The target was the bacterial large ribosomal subunit protein uL24.

Target sequence: MKVKKGDKVLVIKGRDRGKSGHVASADHQLGKVKVEGVNIHKRHQRRGGQNRQPGGIVEVVAAMPVESVMLICPSCNHPTRVGYHRIGEVKKRVCRVCKAIIEDVKK

Starting nanobody, numbered sequentially along the chain: EVQLVESGGGLVQPGGSLTLSCAASGFTIYDDYMAWYRQAPGKKRELVAYITGDGDTNYMKSVKGRFTISRDNAKNSVYLQMNSLRAEDTAVYYCAAFDTRYLETYWGQGTLVTVSS

Co-folded model of the target and the binder:
């Protein structure tokens, strides 16, 4: 998938166009991503056992279509579409603007 | 018709400051990704800083803490405040806009910054 967890992305469609954030999760089967700080929905959450604020409004990051985001290349920091090149025995993502390899973020 | 016009470049001593301005015309920068790039002679163009439509910023490591990018959508302009300038900051500085509606990048003509004692 062209966009992976930890990638920095720019929103290019919808109500959050122009916003950016890191990918919190990517669902390859549904073609959906969740982006930190983006597409935040408020839900009224009801709760049993009472202390201070058992119920209330919570914020939930909702998934959005992967086509609504564009990778911000970690090397050149420009919004880019992703290409692919075979490096050794693996296929790696490549920035189509600066041609750098886009490494997966696993921290 | 679409133009980005940079201004504010010049000659400054090491440790000095400059403010670069970029005025957009022919389009509105509302939610565009806006950036400053620079290119020194014989070197590749490199990103200095960007600012997104919602104000998220990023800086190259060598300028972080010294440079500040900002935007003023009402004036259709983007700025780069450059402090504690060093000789290695000498370059032509370019304003760039990435238009999220058409997925196109617009470039200015550049403004020269020279840091020399």
């Amino acid at each position: 998938m062209k966009v992976k967890k930890g990638d920095k992305v720019l929103v290019i469609k919808g109500r959050d166009r122009g916003k950016s954030g890191h990918v919190a999760s990517a669902d390859h089967q549904l073609g959906k991503v969740k982006v930190e700080g983006v597409n935040i929905h408020k839900r009224h959450q009801r709760r049993g056992g009472q202390n201070r604020q058992p119920g209330g409004i919570v914020e939930v990051v909702a998934a959005m279509p992967v086509e609504s985001v564009m990778l911000i290349c970690p090397s050149c920091n420009h919004p880019t579409r992703v290409g692919y090149h075979r490096i050794g025995e693996v296929k790696k993502r490549v920035c189509r603007v600066c041609k750098a390899i886009i490494e997966d973020v696993k921290k | 018709e679409v133009q980005l016009v940079e201004s504010g470049g010049g000659l400054v001593q090491p440790g000095g400051s400059l403010t670069l301005s970029c005025a957009a015309s022919g389009f509105t920068i509302y939610d565009d990704y806006m950036a400053w790039y620079r290119q020194a002679p014989g070197k590749k163009r490199e990103l200095v800083a960007y600012i997104t439509g919602d104000g998220d910023t990023n800086y190259m490591k060598s300028v972080k803490g010294r440079f500040t990018i900002s935007r003023d959508n009402a004036k259709n302009s983007v700025y780069l405040q450059m402090n504690s300038l060093r000789a290695e900051d000498t370059a032509v500085y370019y304003c760039a806009a990435f238009d999220t509606r058409y997925l196109e990048t617009y470039w200015g003509q550049g403004t020269l910054v020279t840091v020399s004692s």

Nothing here was measured; all structures and outcomes are computed predictions.

Round 1 tried Arg101Asn, and predicted binding went down. In the binder's CDR3 loop, Arg101 had rested against the target's Arg17 despite their shared positive charge. Asparagine removed that repulsion, but the variant could not be placed reliably on the target, so the long side chain's packing may have been worth more than its charge cost.

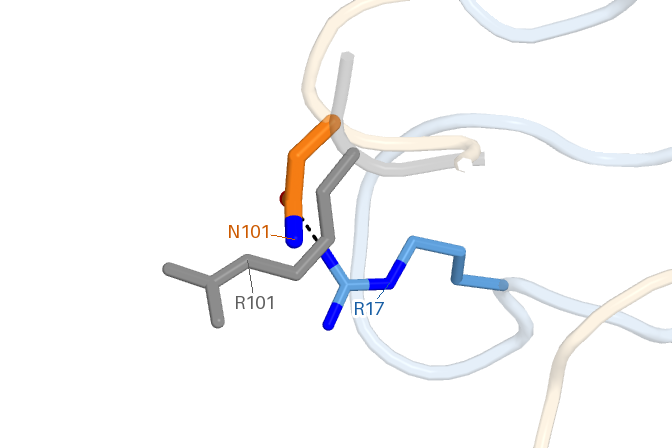
Arg101Asn beside target Arg17, with the old side chain in gray, the new one in orange and the target in blue. Each close-up shows one of several predicted models, with close polar atoms joined by dashes; the text goes by what most predictions agree on, which may be fewer bonds.

With Tyr33Trp in place in round 2, the binder was predicted to underperform the parent sequence, meaning the best design so far. Tyr33, in CDR1, had hydrogen-bonded to the backbone of target Asn77 and packed against Pro79. The tryptophan version gave no dependable model, leaving no contacts to explain the drop in this background.

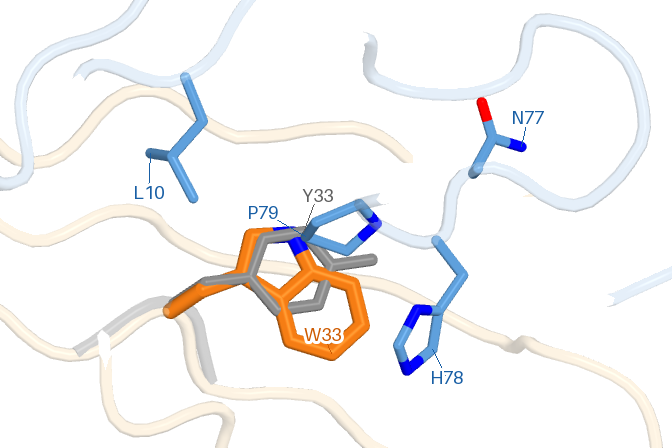
Tyr33Trp with target Leu10, Asn77, His78 and Pro79.

Introduced in round 3, Tyr33Leu was a setback for computed binding. Leucine is hydrophobic, but it has neither a flat ring to lay against target Pro79 nor a side-chain donor for the Asn77 backbone. Either loss could have mattered, although the binding geometry was too uncertain to tell.

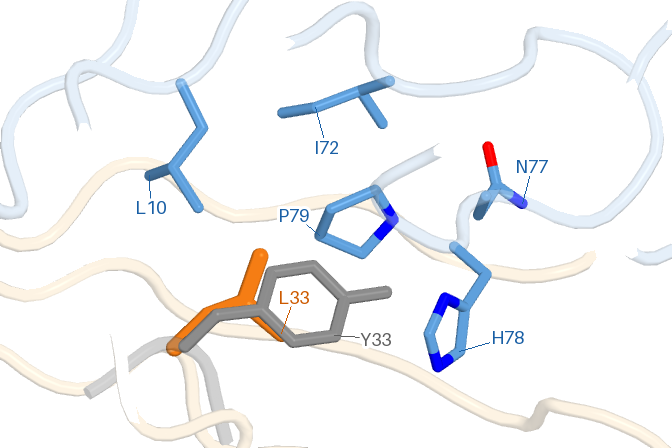
Tyr33Leu with target Leu10, Ile72, Asn77, His78 and Pro79.

When round 4 put Arg101Tyr into the parent sequence, modelled binding was weakened. No convincing complex emerged, suggesting that a large ring could not stand in for arginine's flexible chain beside target Arg17. The starting design remained the parent sequence.

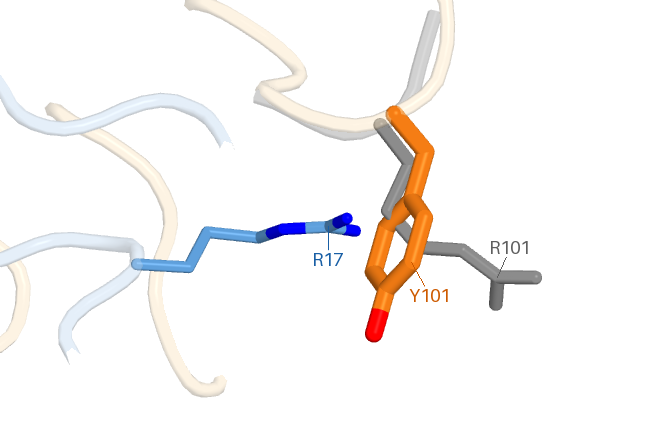
Arg101Tyr next to target Arg17.

Asp54Asn, in round 5, was a predicted gain for binding and was carried forward. This CDR2 residue still leaned on target Lys19 and now also hydrogen-bonded to the backbone of Ser20. Asparagine's amide can donate a hydrogen bond where aspartate's carboxylate cannot, which probably suited this target strand. Nearby, the binder's Thr52 gained packing and a hydrogen bond with Ser20, and its Asn58 gained a hydrogen bond to target Asn77.

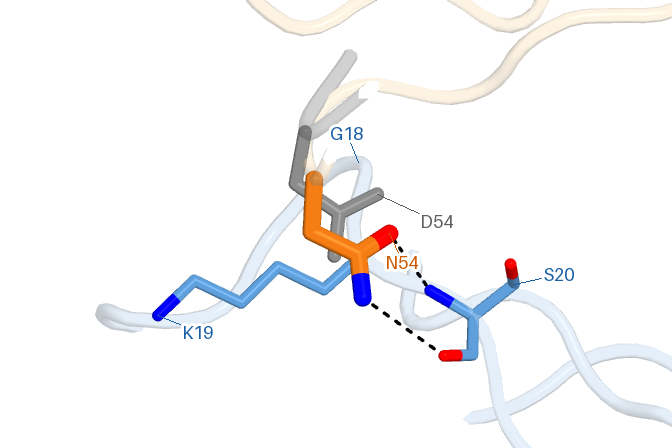
Asp54Asn alongside target Gly18, Lys19 and Ser20.

Round 6 brought Phe98Pro, and predicted binding fell sharply. From CDR3, the phenylalanine had covered a largely nonpolar target patch formed by Leu10, Met70, His78 and Pro79. The variant had no trustworthy placement, plausibly because proline cannot span that patch and also constrains the loop's backbone.

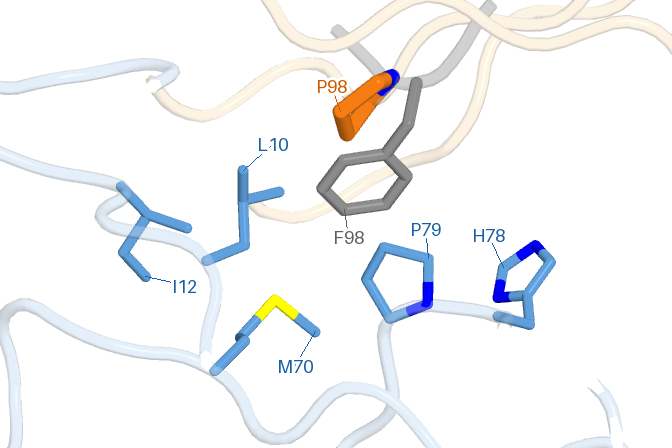
Phe98Pro with target Leu10, Ile12, Met70, His78 and Pro79.

With Thr52Phe in round 7, the binder fell far behind the parent sequence in the predictions. The small CDR2 threonine had fitted against target Leu10 and Ser20, hydrogen-bonding to the latter. Phenylalanine removed the hydroxyl and probably crowded the site, though the model was too unsure to show how.

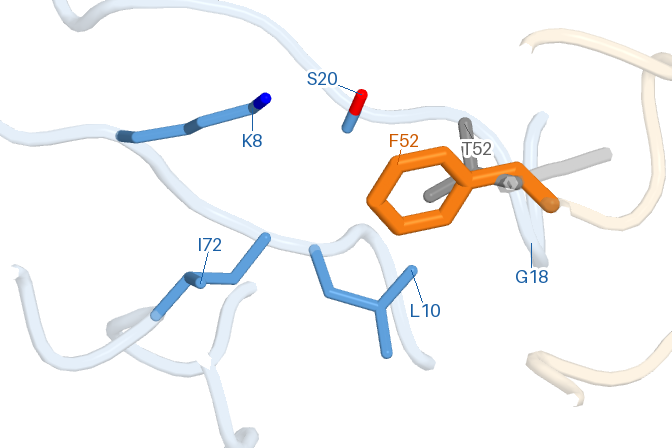
Thr52Phe among target Lys8, Leu10, Gly18, Ser20 and Ile72.

Introduced in round 8, Asp32Ala was a large improvement for computed binding, and it joined Asn54 in the parent sequence. Neither side chain at this CDR1 position made lasting contact with the target, but the neighboring Tyr33 gained packing against target His78. Removing the charge may have helped the loop settle, although the contacts alone hardly explain so large an effect.

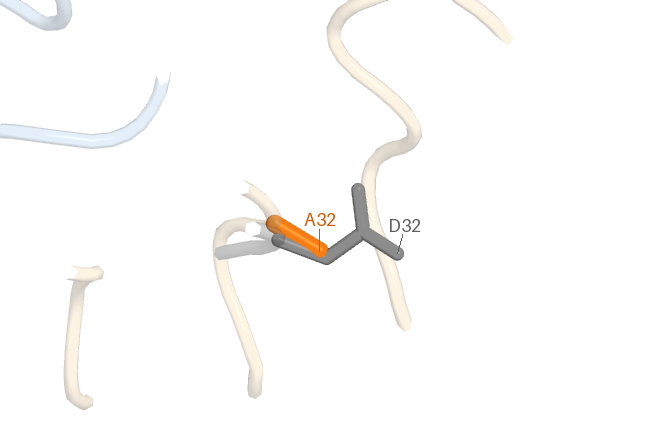
Asp32Ala, with no target residue near enough to be drawn.

When Leu103Gln was introduced in round 9, predicted binding was left essentially unchanged. The CDR3 leucine had packed against target Ile12, whereas glutamine only grazed Ile12 and Arg81. That hydrophobic contact was apparently dispensable, but with no advantage to glutamine, the parent sequence kept leucine.

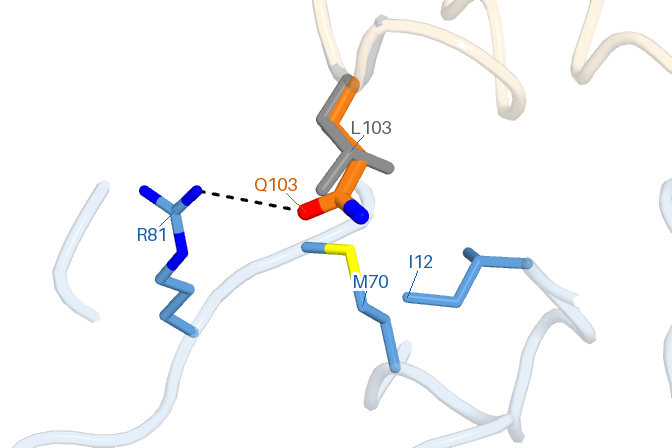
Leu103Gln near target Ile12, Met70 and Arg81.

Gly53Glu, in round 10, was a heavy loss for modelled binding. The CDR2 glycine had formed a backbone-to-backbone hydrogen bond with target Gly18, and the variant found no well-defined position on the target. Such a close approach between main chains probably left little room for a side chain, or required a bend that glycine makes most easily.

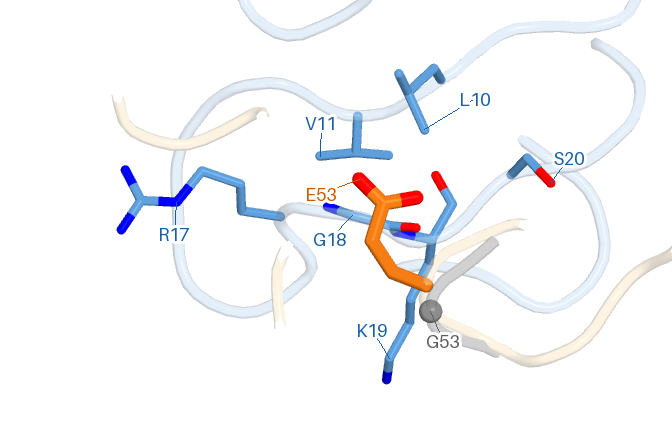
Gly53Glu laid onto the parent sequence's pose, with target Leu10, Val11 and Arg17 through Ser20.

Round 11 tried the reversal Asn54Asp, and predicted binding went down steeply. Contact with target Lys19 survived, but the hydrogen bond to the Ser20 backbone disappeared, as did the one from binder Asn58 to target Asn77. A negative charge near a lysine looks attractive on paper, yet no salt bridge appeared, and a donor seemed to matter more.

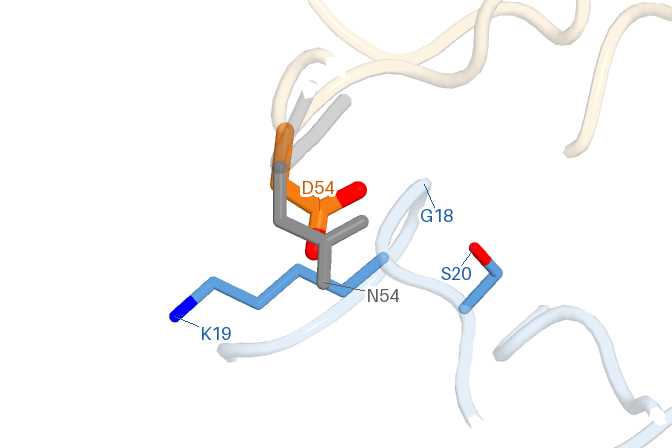
Asn54Asp alongside target Gly18, Lys19 and Ser20.

With Tyr33Thr in place in round 12, the binder was expected to underperform the parent sequence by a wide margin. Tyrosine by now touched target Leu10, His78 and Pro79 while bonding to the Asn77 backbone. Threonine also carries a hydroxyl, but presumably on too short a side chain, and no reliable complex was obtained.

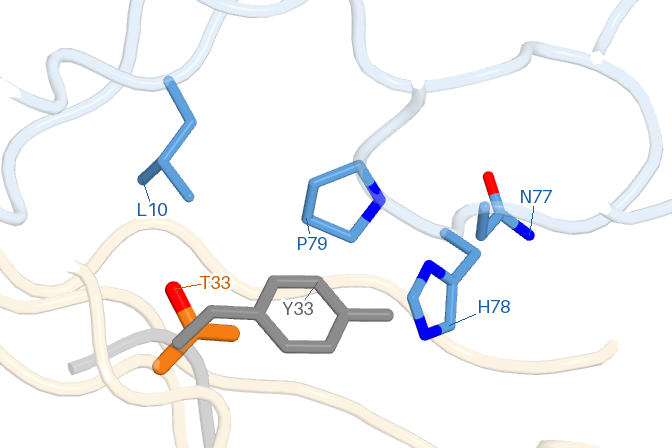
Tyr33Thr with target Leu10, Asn77, His78 and Pro79.

Introduced in round 13, Asn54Gln was a major setback for predicted binding. Glutamine stayed against target Lys19 but missed the Ser20 backbone. The binder's Thr52 also lost its packing and hydrogen bond with Ser20, and its Asn58 lost the bond to target Asn77. Since glutamine is the same amide one carbon farther out, the site appeared to select for length as well as chemistry.

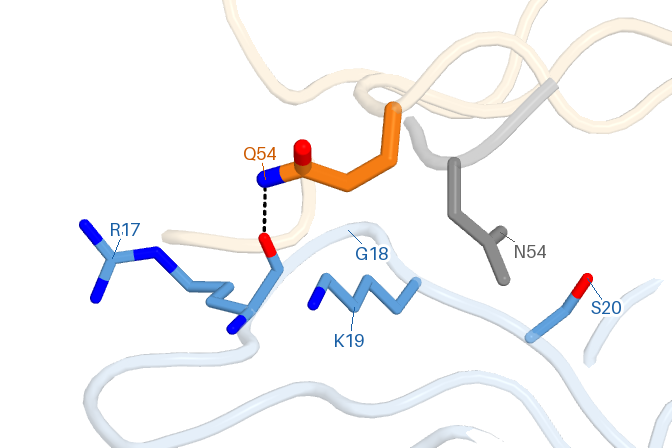
Asn54Gln alongside target Arg17, Gly18, Lys19 and Ser20.

When round 14 placed Leu103Phe in the parent sequence, computed binding was weakened. Phenylalanine still met target Ile12, but the binder's Tyr33 lost its packing against target His78. As flexible glutamine had been tolerated here, the rigid ring's bulk may have nudged the interface out of place.

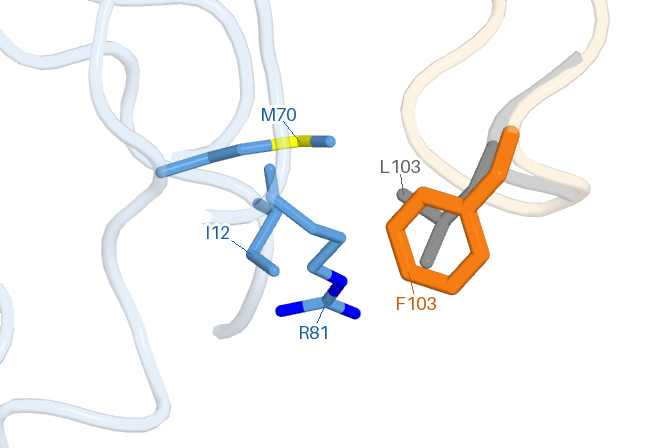
Leu103Phe near target Ile12, Met70 and Arg81.

Tyr33Gly, in round 15, was a large predicted loss for binding. It removed the whole side chain that had reached target Leu10, Asn77, His78 and Pro79, and the binder's placement became uncertain. A gap at the interface, perhaps with a floppier CDR1, was the likely cause.

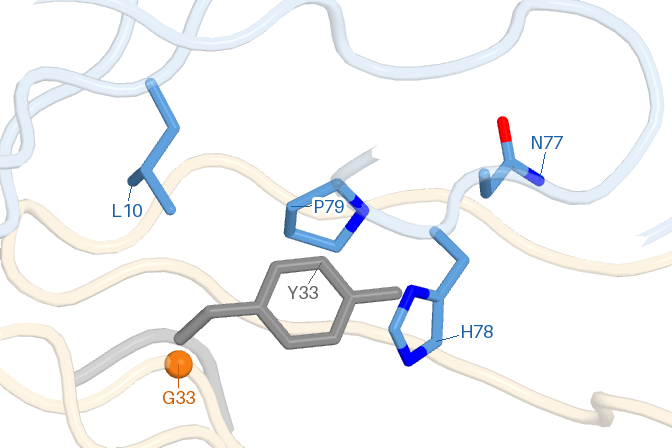
Tyr33Gly with target Leu10, Asn77, His78 and Pro79.

Round 16 returned to Tyr33Trp, and predicted binding went up, so the substitution was kept. Like tyrosine, tryptophan lay against target Leu10, His78 and Pro79 and hydrogen-bonded to the Asn77 backbone. Its broader ring may have covered the same patch more fully, with the ring NH serving as donor. The same substitution had lost ground in round 2, before Asn54 and Ala32 were present, so its benefit apparently depended on one or both of them.

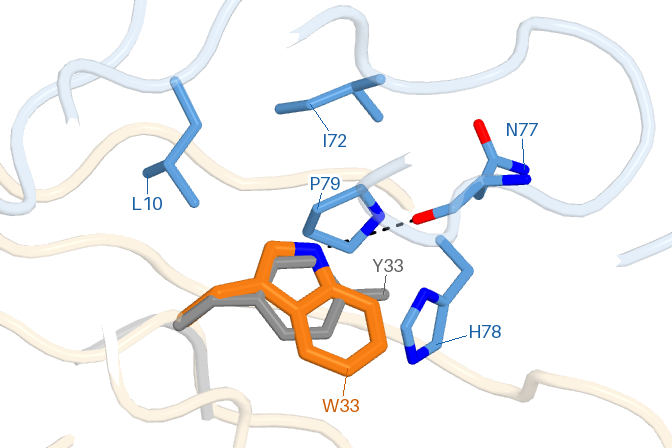
Tyr33Trp with target Leu10, Ile72, Asn77, His78 and Pro79.

The best design of the series carried Asp32Ala + Tyr33Trp + Asp54Asn. It had a confidently modelled interface and was predicted to bind far better than the start.

Its sequence: EVQLVESGGGLVQPGGSLTLSCAASGFTIYDAWMAWYRQAPGKKRELVAYITGNGDTNYMKSVKGRFTISRDNAKNSVYLQMNSLRAEDTAVYYCAAFDTRYLETYWGQGTLVTVSS

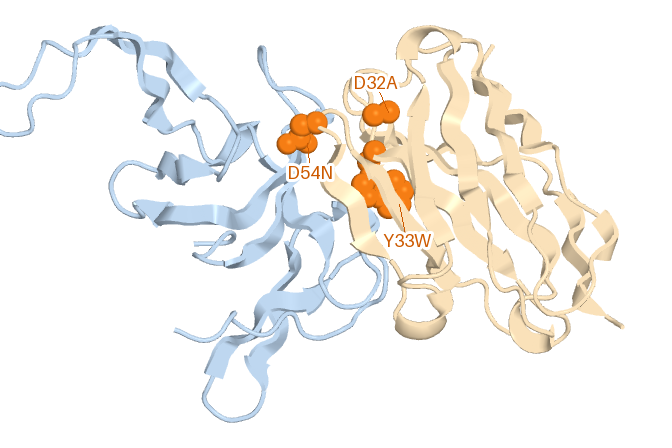
The whole final complex, with the target in pale blue, the binder in pale orange and the side chains of Ala32, Trp33 and Asn54 as orange spheres.

Against this target, the predictions favored aromatic rings over the patch around Leu10, His78 and Pro79. The binder's Phe98 supplied one. Its position 33 needed another that could also donate a hydrogen bond: tyrosine or, with Ala32 and Asn54 present, preferably tryptophan. Next door, alanine was much preferred to aspartate at 32, even without a steady target contact.

Along target Gly18 to Ser20, the predictions favored small, precisely fitting CDR2 residues: threonine at 52, glycine at 53 and asparagine at 54. The binder's Asp56 added a salt bridge to target Lys8, its Leu47, Tyr50 and Asn58 gathered around target Asn77, and its Thr100 touched target Leu10, Ile12 and Arg17, though none of these supporting residues was varied.

The choices to avoid, by these predictions, were leucine, threonine or glycine at binder position 33, proline at 98, added bulk at 52 or 53, and aspartate or glutamine at 54. Position 103 accepted leucine or glutamine but fared worse with phenylalanine. At 101, arginine beat asparagine and tyrosine in the starting design, although it was not among the final design's contacts.